Nanobody notes: a bacterial (2Fe-2S) ferredoxin domain-containing protein

The target is a (2Fe-2S) ferredoxin domain-containing protein from Bacteria, and the sequence used may be one domain of it. Ferredoxin domains of this type typically hold an iron-sulfur cluster and pass electrons.

Target sequence: MDKIKSIEELRKLRETAQSFLKARQGEAKVKIYISMGTVGIAAGARDVLLAILDELQKRNFTDVQIIERGSMGLDIEEPVVAVERDGVKVYYGHVTPEMAREIVASHVINGQIVSDWVIAKE

The binder is a nanobody of 120 residues, numbered sequentially along the chain rather than by an antibody scheme.

Starting nanobody sequence: EVQLVESGGGLVQPGGSLRLSCAASGFTFTDYSMAWFRQAPGKEREFVAESYSPRLMVYGASVVGRFTMSRDDSKNTVYLQMNSLRAEDTAVYYCAARPRGSPDWEFEYWGQGTLVTVSS

Predicted complex (target, then binder):
């Protein structure tokens, strides 16, 4: 490849490549898991989910897959939220709605793990 | 009068596909989160998917990657595209609605359901 001739051509090429990769994979860049078993719901997981959805909508971030699960094996840490992006799945414990909004802004959208709240990784 | 009317259920072979629809009336559709639930015989009702908005969807872990929910606000309709169907997907599928962003997580309105049977 000799060169890309203008900034506009580079932008168009990047946009086309990103759209094409997204369509071929059929999968969101980021996955968010919420434990919605009996323990999680009793600990407030529904309010956490609502905060996640509201924050994503306010920031117009839709390249995300949100998954409700039963227990993730961390019942004493409920509500548990896990974020999977960039090949790493990070678990957060005792998540409140305010913490959930920060996890969305910092980790889901900007890729920056909120280390102080992490209870596990895989 | 609020009505949620499901359609598209039927008999399908394992590995097959089916598309459910739910037509809504009697409320301001764009103010509501719309959801699909299912109930197999002898089991508790299970969350399947929710459309919080036209572009924000939530899925149950048992269906993610196989089912796709969509919503058409111009037709007051939600859809559930079910691919790679399995015997354990056999259930009555219900459409439900609740006000978007409400702290009351209860679904106010429910359809009567449509039967999906996955069998060889």
């Amino acid at each position: 490849m000799d060169k890309i001739k203008s900034i506009e051509e580079l932008r168009k090429l990047r946009e086309t490549a990103q759209s094409f990769l997204k369509a071929r994979q059929g999968e969101a860049k980021v996955k968010i898991y919420i434990s919605m078993g009996t323990v999680g719901i009793a600990a407030g997981a529904r309010d956490v989910l609502l905060a996640i959805l509201d924050e994503l909508q306010k920031r117009n971030f839709t390249d995300v897959q949100i998954i409700e699960r039963g227990s993730m094996g961390l019942d004493i840490e409920e509500p548990v939220v896990a974020v999977e992006r960039d090949g790493v799945k990070v678990y957060y414990g005792h998540v409140t709605p305010e913490m959930a909004r920060e996890i969305v802004a910092s980790h889901v959208i900007n890729g920056q793990i909120v280390s102080d709240w992490v209870i596990a990784k895989e | 009068e609020v009505q949620l009317v499901e359609s598209g259920g039927g008999l399908v072979q394992p590995g097959g596909s089916l598309r459910l629809s739910c037509a809504a009336s009697g409320f301001t559709f764009t103010d509501y989160s719309m959801a699909w639930f299912r109930q197999a015989p002898g089991k508790e009702r299970e969350f399947v998917a929710e459309s919080y908005s036209p572009r924000l969807m939530v899925y149950g872990a048992s269906v993610v990657g196989r089912f796709t929910m969509s919503r058409d606000d111009s037709k007051n309709t939600v859809y559930l595209q079910m691919n790679s169907l399995r015997a354990e997907d056999t259930a009555v599928y219900y459409c439900a609605a609740r006000p978007r962003g409400s702290p009351d997580w209860e679904f106010e309105y429910w359809g009567q359901g449509t039967l999906v049977t996955v069998s060889s």

All structures and binding outcomes here come from computation; nothing has been measured at the bench.

The site on the target combines a helical stretch from Arg46 to Gln57, a loop at Phe61 and Thr62, and a strand from Val64 to Arg69. Leucines 49, 50, 53 and 56 make the helical part greasy, while Arg46, Asp47, Asp54 and Glu68 bring charge. In the starting model, the nanobody's second binding loop (CDR2) covers most of this surface. Its Tyr52 and Val58 sit against target Leu53, its Leu56 lies against Leu56, Gln57 and Thr62, and the backbone of its Tyr59 pairs with the backbone of Ile66 and Glu68. Framework residues Phe47, Ala61 and Val64 add contacts along the strand, and Trp105 in the third loop (CDR3) reaches Met36, Arg46 and Leu49. One feature looks awkward: the nanobody's Glu50 lies near the target's Glu68, acid beside acid.

Each round below changes the running best, which at first is the starting design.

1. This round carries two CDR2 mutations, serine 53 to alanine and arginine 55 to valine. Ser53 makes only slight contact with target Gln57, while Arg55 hydrogen-bonds to Asn60 and lies against Thr62. The pair ranks far worse than the running best, which stays unchanged. The model finds no placement it trusts, so there are no new contacts to read. Both mutations remove polar groups, but the round cannot say which one matters.

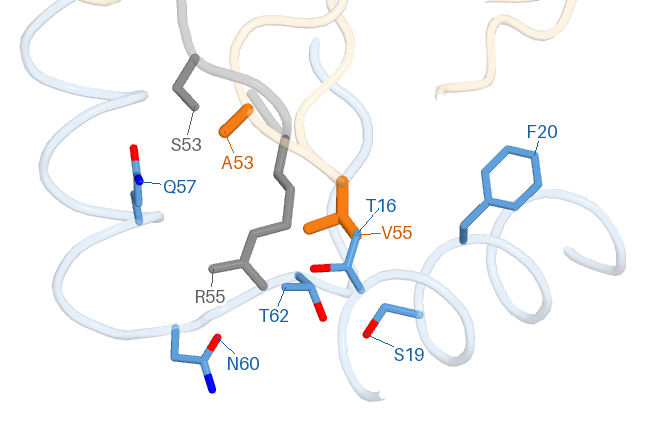
Arginine 55 to valine and serine 53 to alanine, old side chains gray and new ones orange, with target Thr16, Ser19, Phe20, Gln57, Asn60 and Thr62 in blue. Throughout, dashed lines are the polar contacts of just the one model drawn; the text goes by what most predictions agree on, which may be fewer bonds.

2. Two CDR2 tyrosines change together: tyrosine 52 to phenylalanine and tyrosine 59 to arginine. Tyr52 rests against target Leu53; Tyr59 pairs through its backbone with Ile66 and Glu68. The predicted effect is strongly negative, and the running best is kept. Again the modelled complex is too uncertain to show what the new residues do. The first mutation removes only a hydroxyl, while the second swaps a ring for a long positive chain, and their effects cannot be separated here.

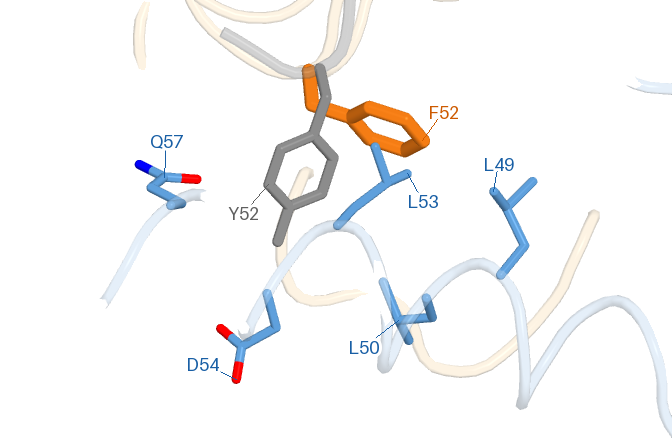
Tyrosine 52 to phenylalanine, with the variant laid onto the earlier design's pose, near target Leu49, Leu50, Leu53, Asp54 and Gln57.

3. The mutation is leucine 56 to phenylalanine, in CDR2. The leucine fills a spot formed by target Leu56, Gln57 and Thr62. With phenylalanine, the design is predicted to bind much more weakly, and the running best stands. No reliable pose emerges. Both side chains are greasy, so the likelier problem is size and shape: a rigid ring may not fit where a compact, branched leucine does.

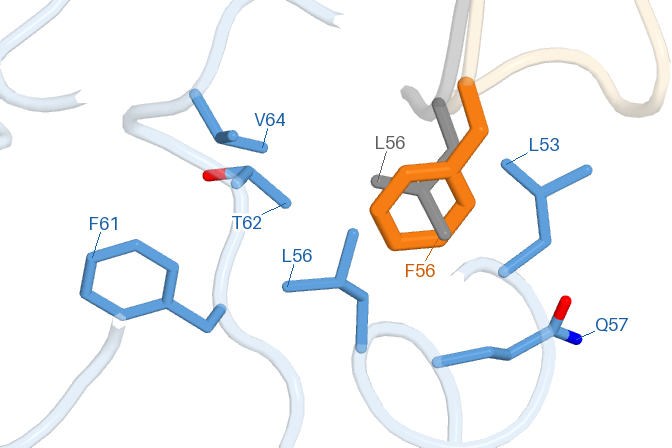
Leucine 56 to phenylalanine, near target Leu53, Leu56, Gln57, Phe61, Thr62 and Val64.

4. The change moves to CDR3, with glycine 101 to glutamine. The glycine, which has no side chain, just grazes target Leu50. This version ranks better and becomes the running best, so Gln101 is carried forward. The contacts do not explain the gain: glutamine holds no steady contact with the target, and Arg55 even loses its hydrogen bond to Asn60.

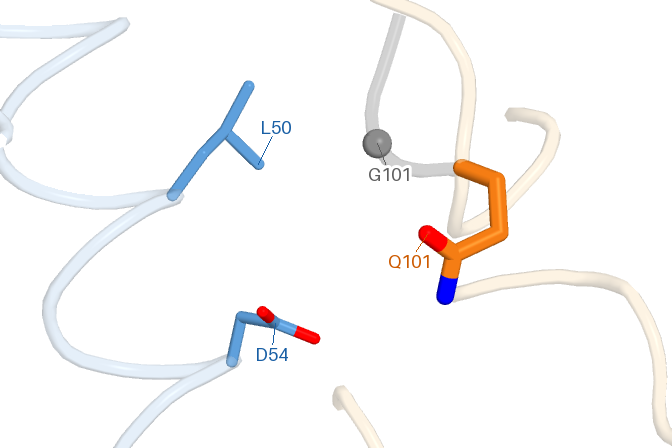
Glycine 101 to glutamine, near target Leu50 and Asp54.

5. Serine 53 to threonine adds one methyl group to a small polar residue in CDR2. The serine has only a light touch on target Gln57. The mutant is a poorer predicted binder, and the running best remains as it was. Threonine actually lies more fully against Gln57, so the visible contact does not account for the loss. The extra bulk may cost something the contacts do not show.

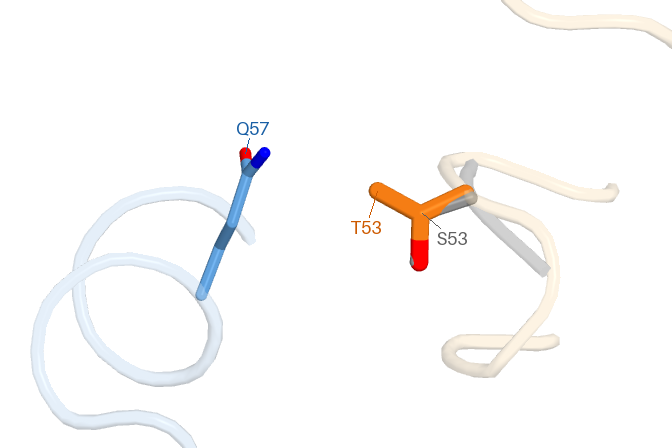
Serine 53 to threonine, near target Gln57.

6. Two CDR2 mutations come together: serine 53 to tyrosine and leucine 56 to isoleucine. Ser53 sits lightly by target Gln57, and Leu56 covers Leu56, Gln57 and Thr62. The predicted effect is strongly negative, so neither is kept. Tyr53 gains contact with Leu53 and Gln57, but Ile56 no longer reaches Thr62. Nearby, Val58 comes off Leu53 and Val64 comes off Gln65. A bulky ring at 53 may disturb its neighbors, though the altered branching at 56 could share the blame.

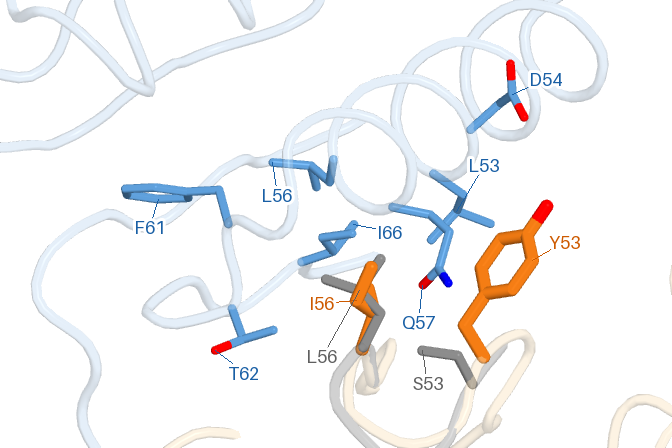
Leucine 56 to isoleucine and serine 53 to tyrosine, near target Leu53, Asp54, Leu56, Gln57, Phe61, Thr62 and Ile66.

7. Leucine 56 to phenylalanine is tried again, now with Gln101 in the background. As before, the leucine rests on target Leu56, Gln57 and Thr62. The mutant ranks far worse, and Leu56 stays in the running best. The model once more gives no pose worth interpreting. The repeat fits the idea that the ring is the wrong shape for this spot, whichever residue occupies 101.

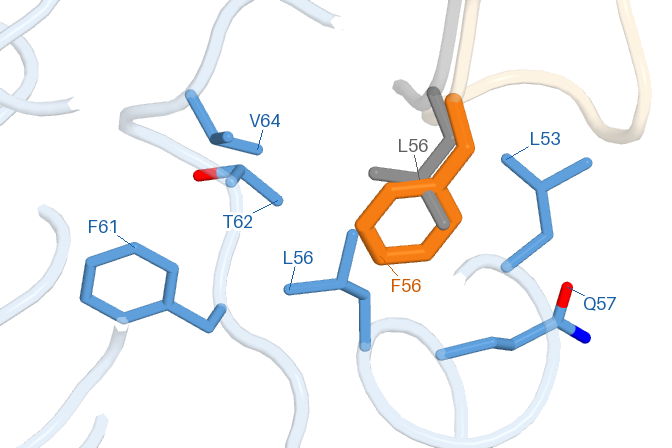
Leucine 56 to phenylalanine, near target Leu53, Leu56, Gln57, Phe61, Thr62 and Val64.

8. Arginine 55 to glycine strips a CDR2 position of its whole side chain. In the running best, the arginine both hydrogen-bonds to target Thr62 and lies against it. Even so, the glycine version is predicted to bind more tightly, and it becomes the new running best, now with Gly55 and Gln101. Gly55 only skims Thr62. Perhaps the bare, flexible residue lets the loop settle better, which would outweigh the lost contact.

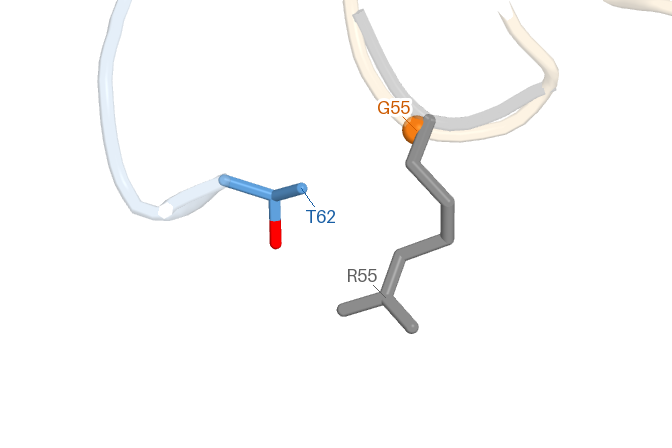
Arginine 55 to glycine, near target Thr62.

9. Tyrosine 52 to histidine replaces one ring with a smaller, more polar one. The tyrosine now spans target Leu53, Asp54 and Gln57. The predicted effect is strongly negative, and Tyr52 stays. Histidine keeps only the contact with Leu53, and Trp105 also loses its hold on Leu50. The smaller ring probably cannot cover the mixed greasy and polar patch that tyrosine does.

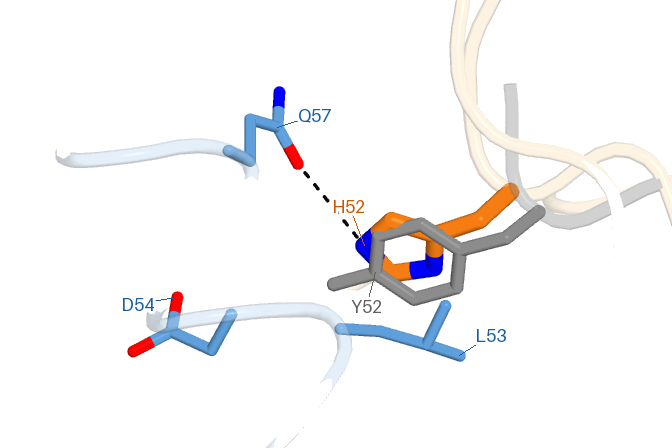
Tyrosine 52 to histidine, near target Leu53, Asp54 and Gln57.

10. Position 55 changes again, glycine 55 to histidine. The glycine makes only passing contact with target Thr62. This design ranks worse, and the running best keeps its glycine. Histidine does rest against Thr62, but the hydrogen bond between the nanobody's Ser53 and target Gln57 disappears. A plausible reading is that a side chain at 55 gains less at Thr62 than it costs next door.

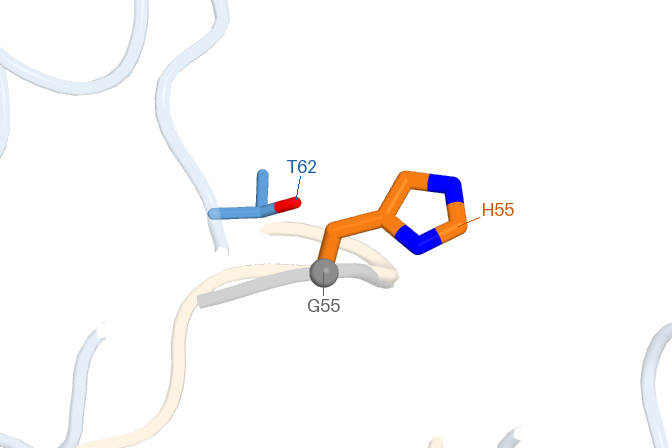
Glycine 55 to histidine, near target Thr62.

11. In CDR3, tryptophan 105 to tyrosine trades a large ring system for a smaller ring with a hydroxyl. The tryptophan lies on target Arg46 and Leu50. The mutant is predicted to bind about as well as the running best, which is retained. Tyr105 turns to Met36 and Ile41 and hydrogen-bonds to Glu68, while Glu50 forms a salt bridge with Arg46. Against that, Arg98 comes near the like-charged Arg46, Tyr52 leaves Gln57, Leu56 swaps Thr62 for Leu53, and Val58 leaves Glu68. Gains and losses seem to cancel.

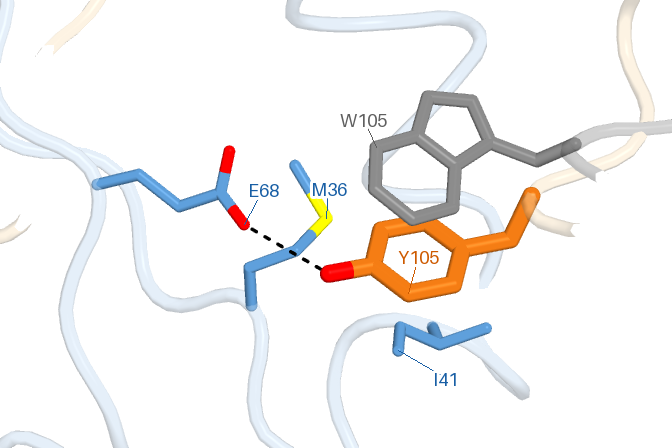
Tryptophan 105 to tyrosine, with the old binder laid onto the new pose, near target Met36, Ile41 and Glu68.

12. Serine 53 to histidine is paired with tyrosine 59 to asparagine. Ser53 hydrogen-bonds to target Gln57, and the backbone of Tyr59 pairs with Ile66 and Glu68. Together they make a far poorer predicted binder, and both are dropped. His53 still touches Gln57 but without the hydrogen bond. Asn59 keeps the backbone pairing and adds a hydrogen bond to Gln65. Around them, Leu56 shifts from Thr62 to Leu53, Val58 leaves Glu68 and Trp105 picks up Met36. The missing Ser53 bond may contribute, but the two mutations remain tangled.

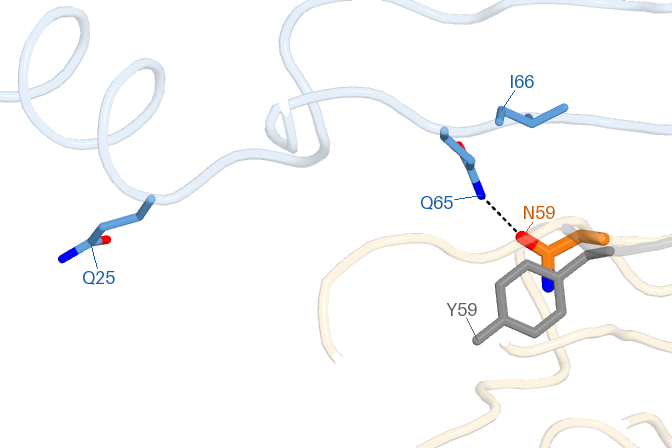
Tyrosine 59 to asparagine, near target Gln25, Gln65 and Ile66.

13. Methionine 57 to leucine swaps one greasy CDR2 side chain for another. The methionine has just a glancing contact with target Ile66. The predicted effect is neutral, and the running best is unchanged. Leucine makes the same faint contact. With similar chemistry and so little touching the target, a small response is unsurprising.

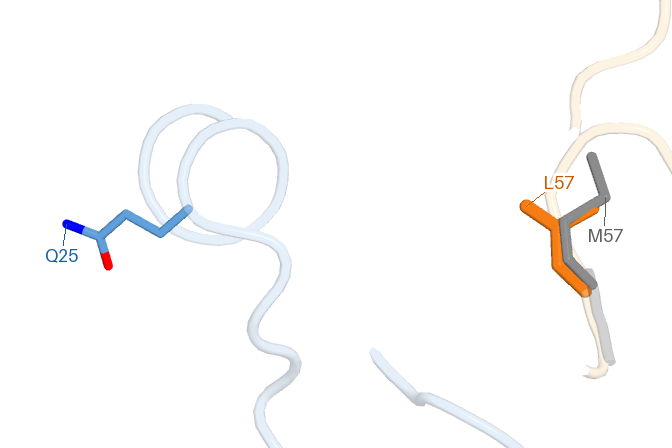
Methionine 57 to leucine, near target Gln25.

14. Glutamine 101 to asparagine shortens the CDR3 side chain by one carbon. The glutamine brushes target Asp54. The two designs rank about level, and glutamine stays. Asparagine holds no lasting contact with the target. Since polarity is preserved and the original contact was slight, little may have been at stake.

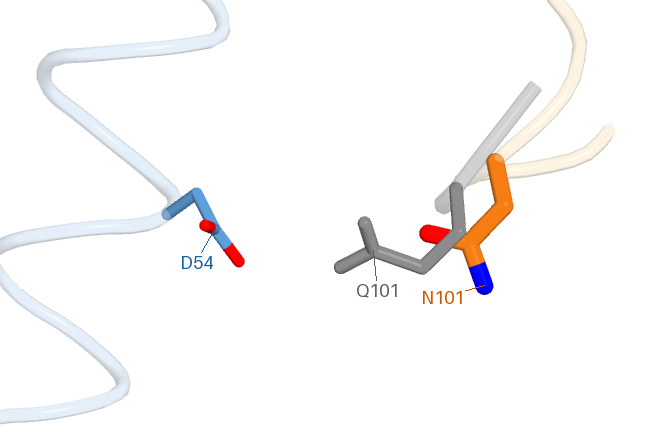
Glutamine 101 to asparagine, near target Asp54.

15. Tyrosine 52 to phenylalanine returns, this time with tryptophan 105 to histidine. Tyr52 covers target Leu53, Asp54 and Gln57; Trp105 lies on Arg46 and Leu50. The design ranks far worse, and neither mutation is kept. The whole pose shifts. Phe52 sits on Arg46, Leu50 and Leu53, His105 moves to Ile41, and the Ser53 hydrogen bond to Gln57 is lost. Glu50 gains a salt bridge with Arg46, but Arg98 crowds that same positive charge. Losing tyrosine's polar end may loosen the grip near Asp54 and Gln57, though His105 could matter as much.

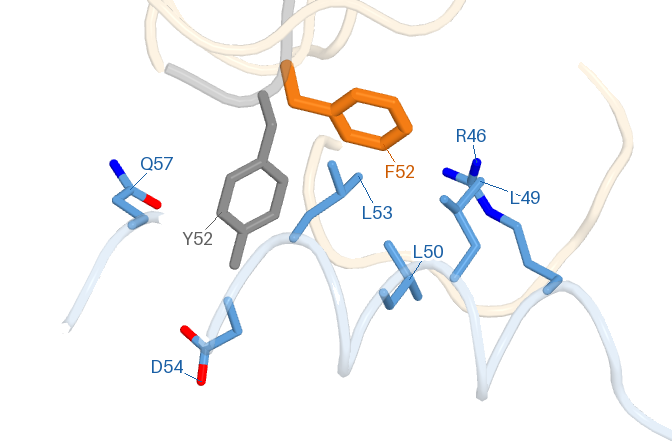
Tyrosine 52 to phenylalanine, near target Arg46, Leu49, Leu50, Leu53, Asp54 and Gln57.

16. Methionine 57 to phenylalanine joins tryptophan 105 to tyrosine. Met57 only grazes target Ile66, and Trp105 rests on Arg46 and Leu50. The pair is a better predicted binder and becomes the running best, with Phe57 and Tyr105 carried forward. Phe57 touches Ile66 as faintly as before, whereas Tyr105 now covers Arg46, Leu49 and Leu50. Tyrosine's part-greasy, part-polar ring plausibly suits that mix. Since Tyr105 alone ranked level in round 11, and Phe57 has not been tried alone, the credit belongs to the pair.

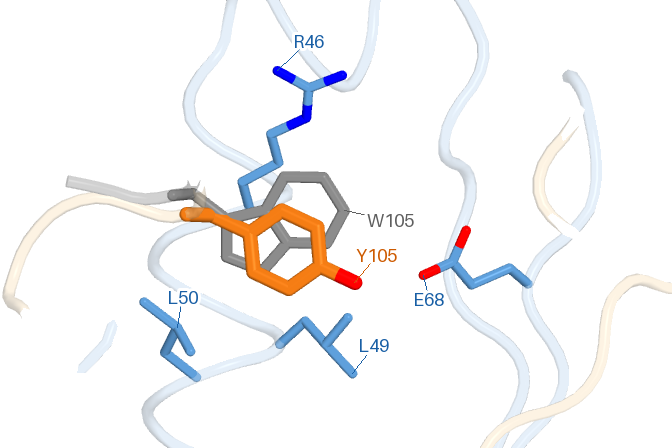
Tryptophan 105 to tyrosine, near target Arg46, Leu49, Leu50 and Glu68.

17. Tyrosine 59 to aspartate puts an acid on the strand-facing side of CDR2. The tyrosine's key contacts are its backbone hydrogen bonds with target Ile66 and Glu68. The prediction barely separates the two designs, and Tyr59 is kept. Asp59 preserves the backbone pairing and adds a hydrogen bond to Gln65, while Val58 leaves Glu68 and Val64 leaves Gln65. The surviving backbone bonds may explain why so different a side chain is tolerated.

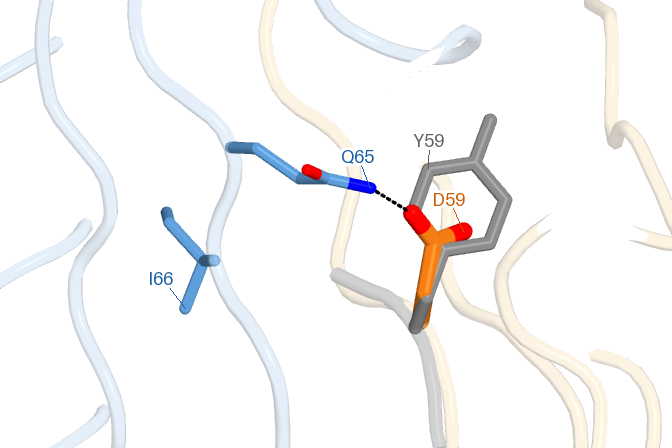
Tyrosine 59 to aspartate, near target Gln65 and Ile66.

The overall best is the design from round 16, which carries Gly55, Phe57, Gln101 and Tyr105. It ranks far better than the starting nanobody, and its modelled interface is confident.

Final nanobody sequence: EVQLVESGGGLVQPGGSLRLSCAASGFTFTDYSMAWFRQAPGKEREFVAESYSPGLFVYGASVVGRFTMSRDDSKNTVYLQMNSLRAEDTAVYYCAARPRQSPDYEFEYWGQGTLVTVSS

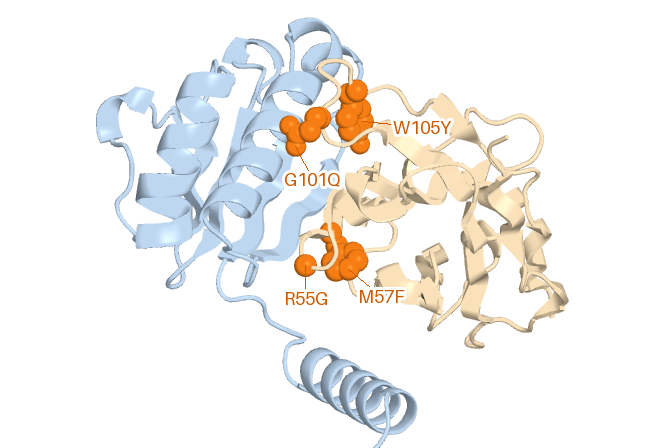
The whole final complex, target pale blue and binder pale orange, with the side chains that differ from the start as orange spheres.

What this target wants, as far as the predictions show, is a close-fitting CDR2 over the leucine-rich helix and the neighboring strand. They favor tyrosine at 52, which covers Leu53, Asp54 and Gln57; histidine there ranks far worse, and phenylalanine does too, though only in company with other mutations. They favor leucine at 56 over phenylalanine, which fails twice on its own, while isoleucine is doubtful because it was tried only beside Tyr53. Position 53 favors a small serine that can hydrogen-bond to Gln57. Threonine ranks worse alone, and alanine, tyrosine and histidine appear only in losing pairs. At 55, glycine is preferred to arginine and histidine, so a new contact with Thr62 is not reason enough to add bulk.

At 59, the backbone pairing with Ile66 and Glu68 seems to matter more than the side chain, since aspartate is tolerated; arginine and asparagine remain unresolved. Position 105 favors an aromatic residue over Arg46, Leu49 and Leu50, with tyrosine at least matching tryptophan and histidine looking doubtful. Glutamine at 101 helps for reasons the contacts do not reveal, and asparagine does about as well. Phenylalanine at 57 is supported only alongside Tyr105. Val58, Val64, Phe47 and Ala61 line the strand and were never varied. Nor was Glu50, whose closeness to Glu68 is still an unfavorable pairing of like charges. The predictions advise against oversized rings at 53 and 56, and against judging a mutation by the number of contacts it adds.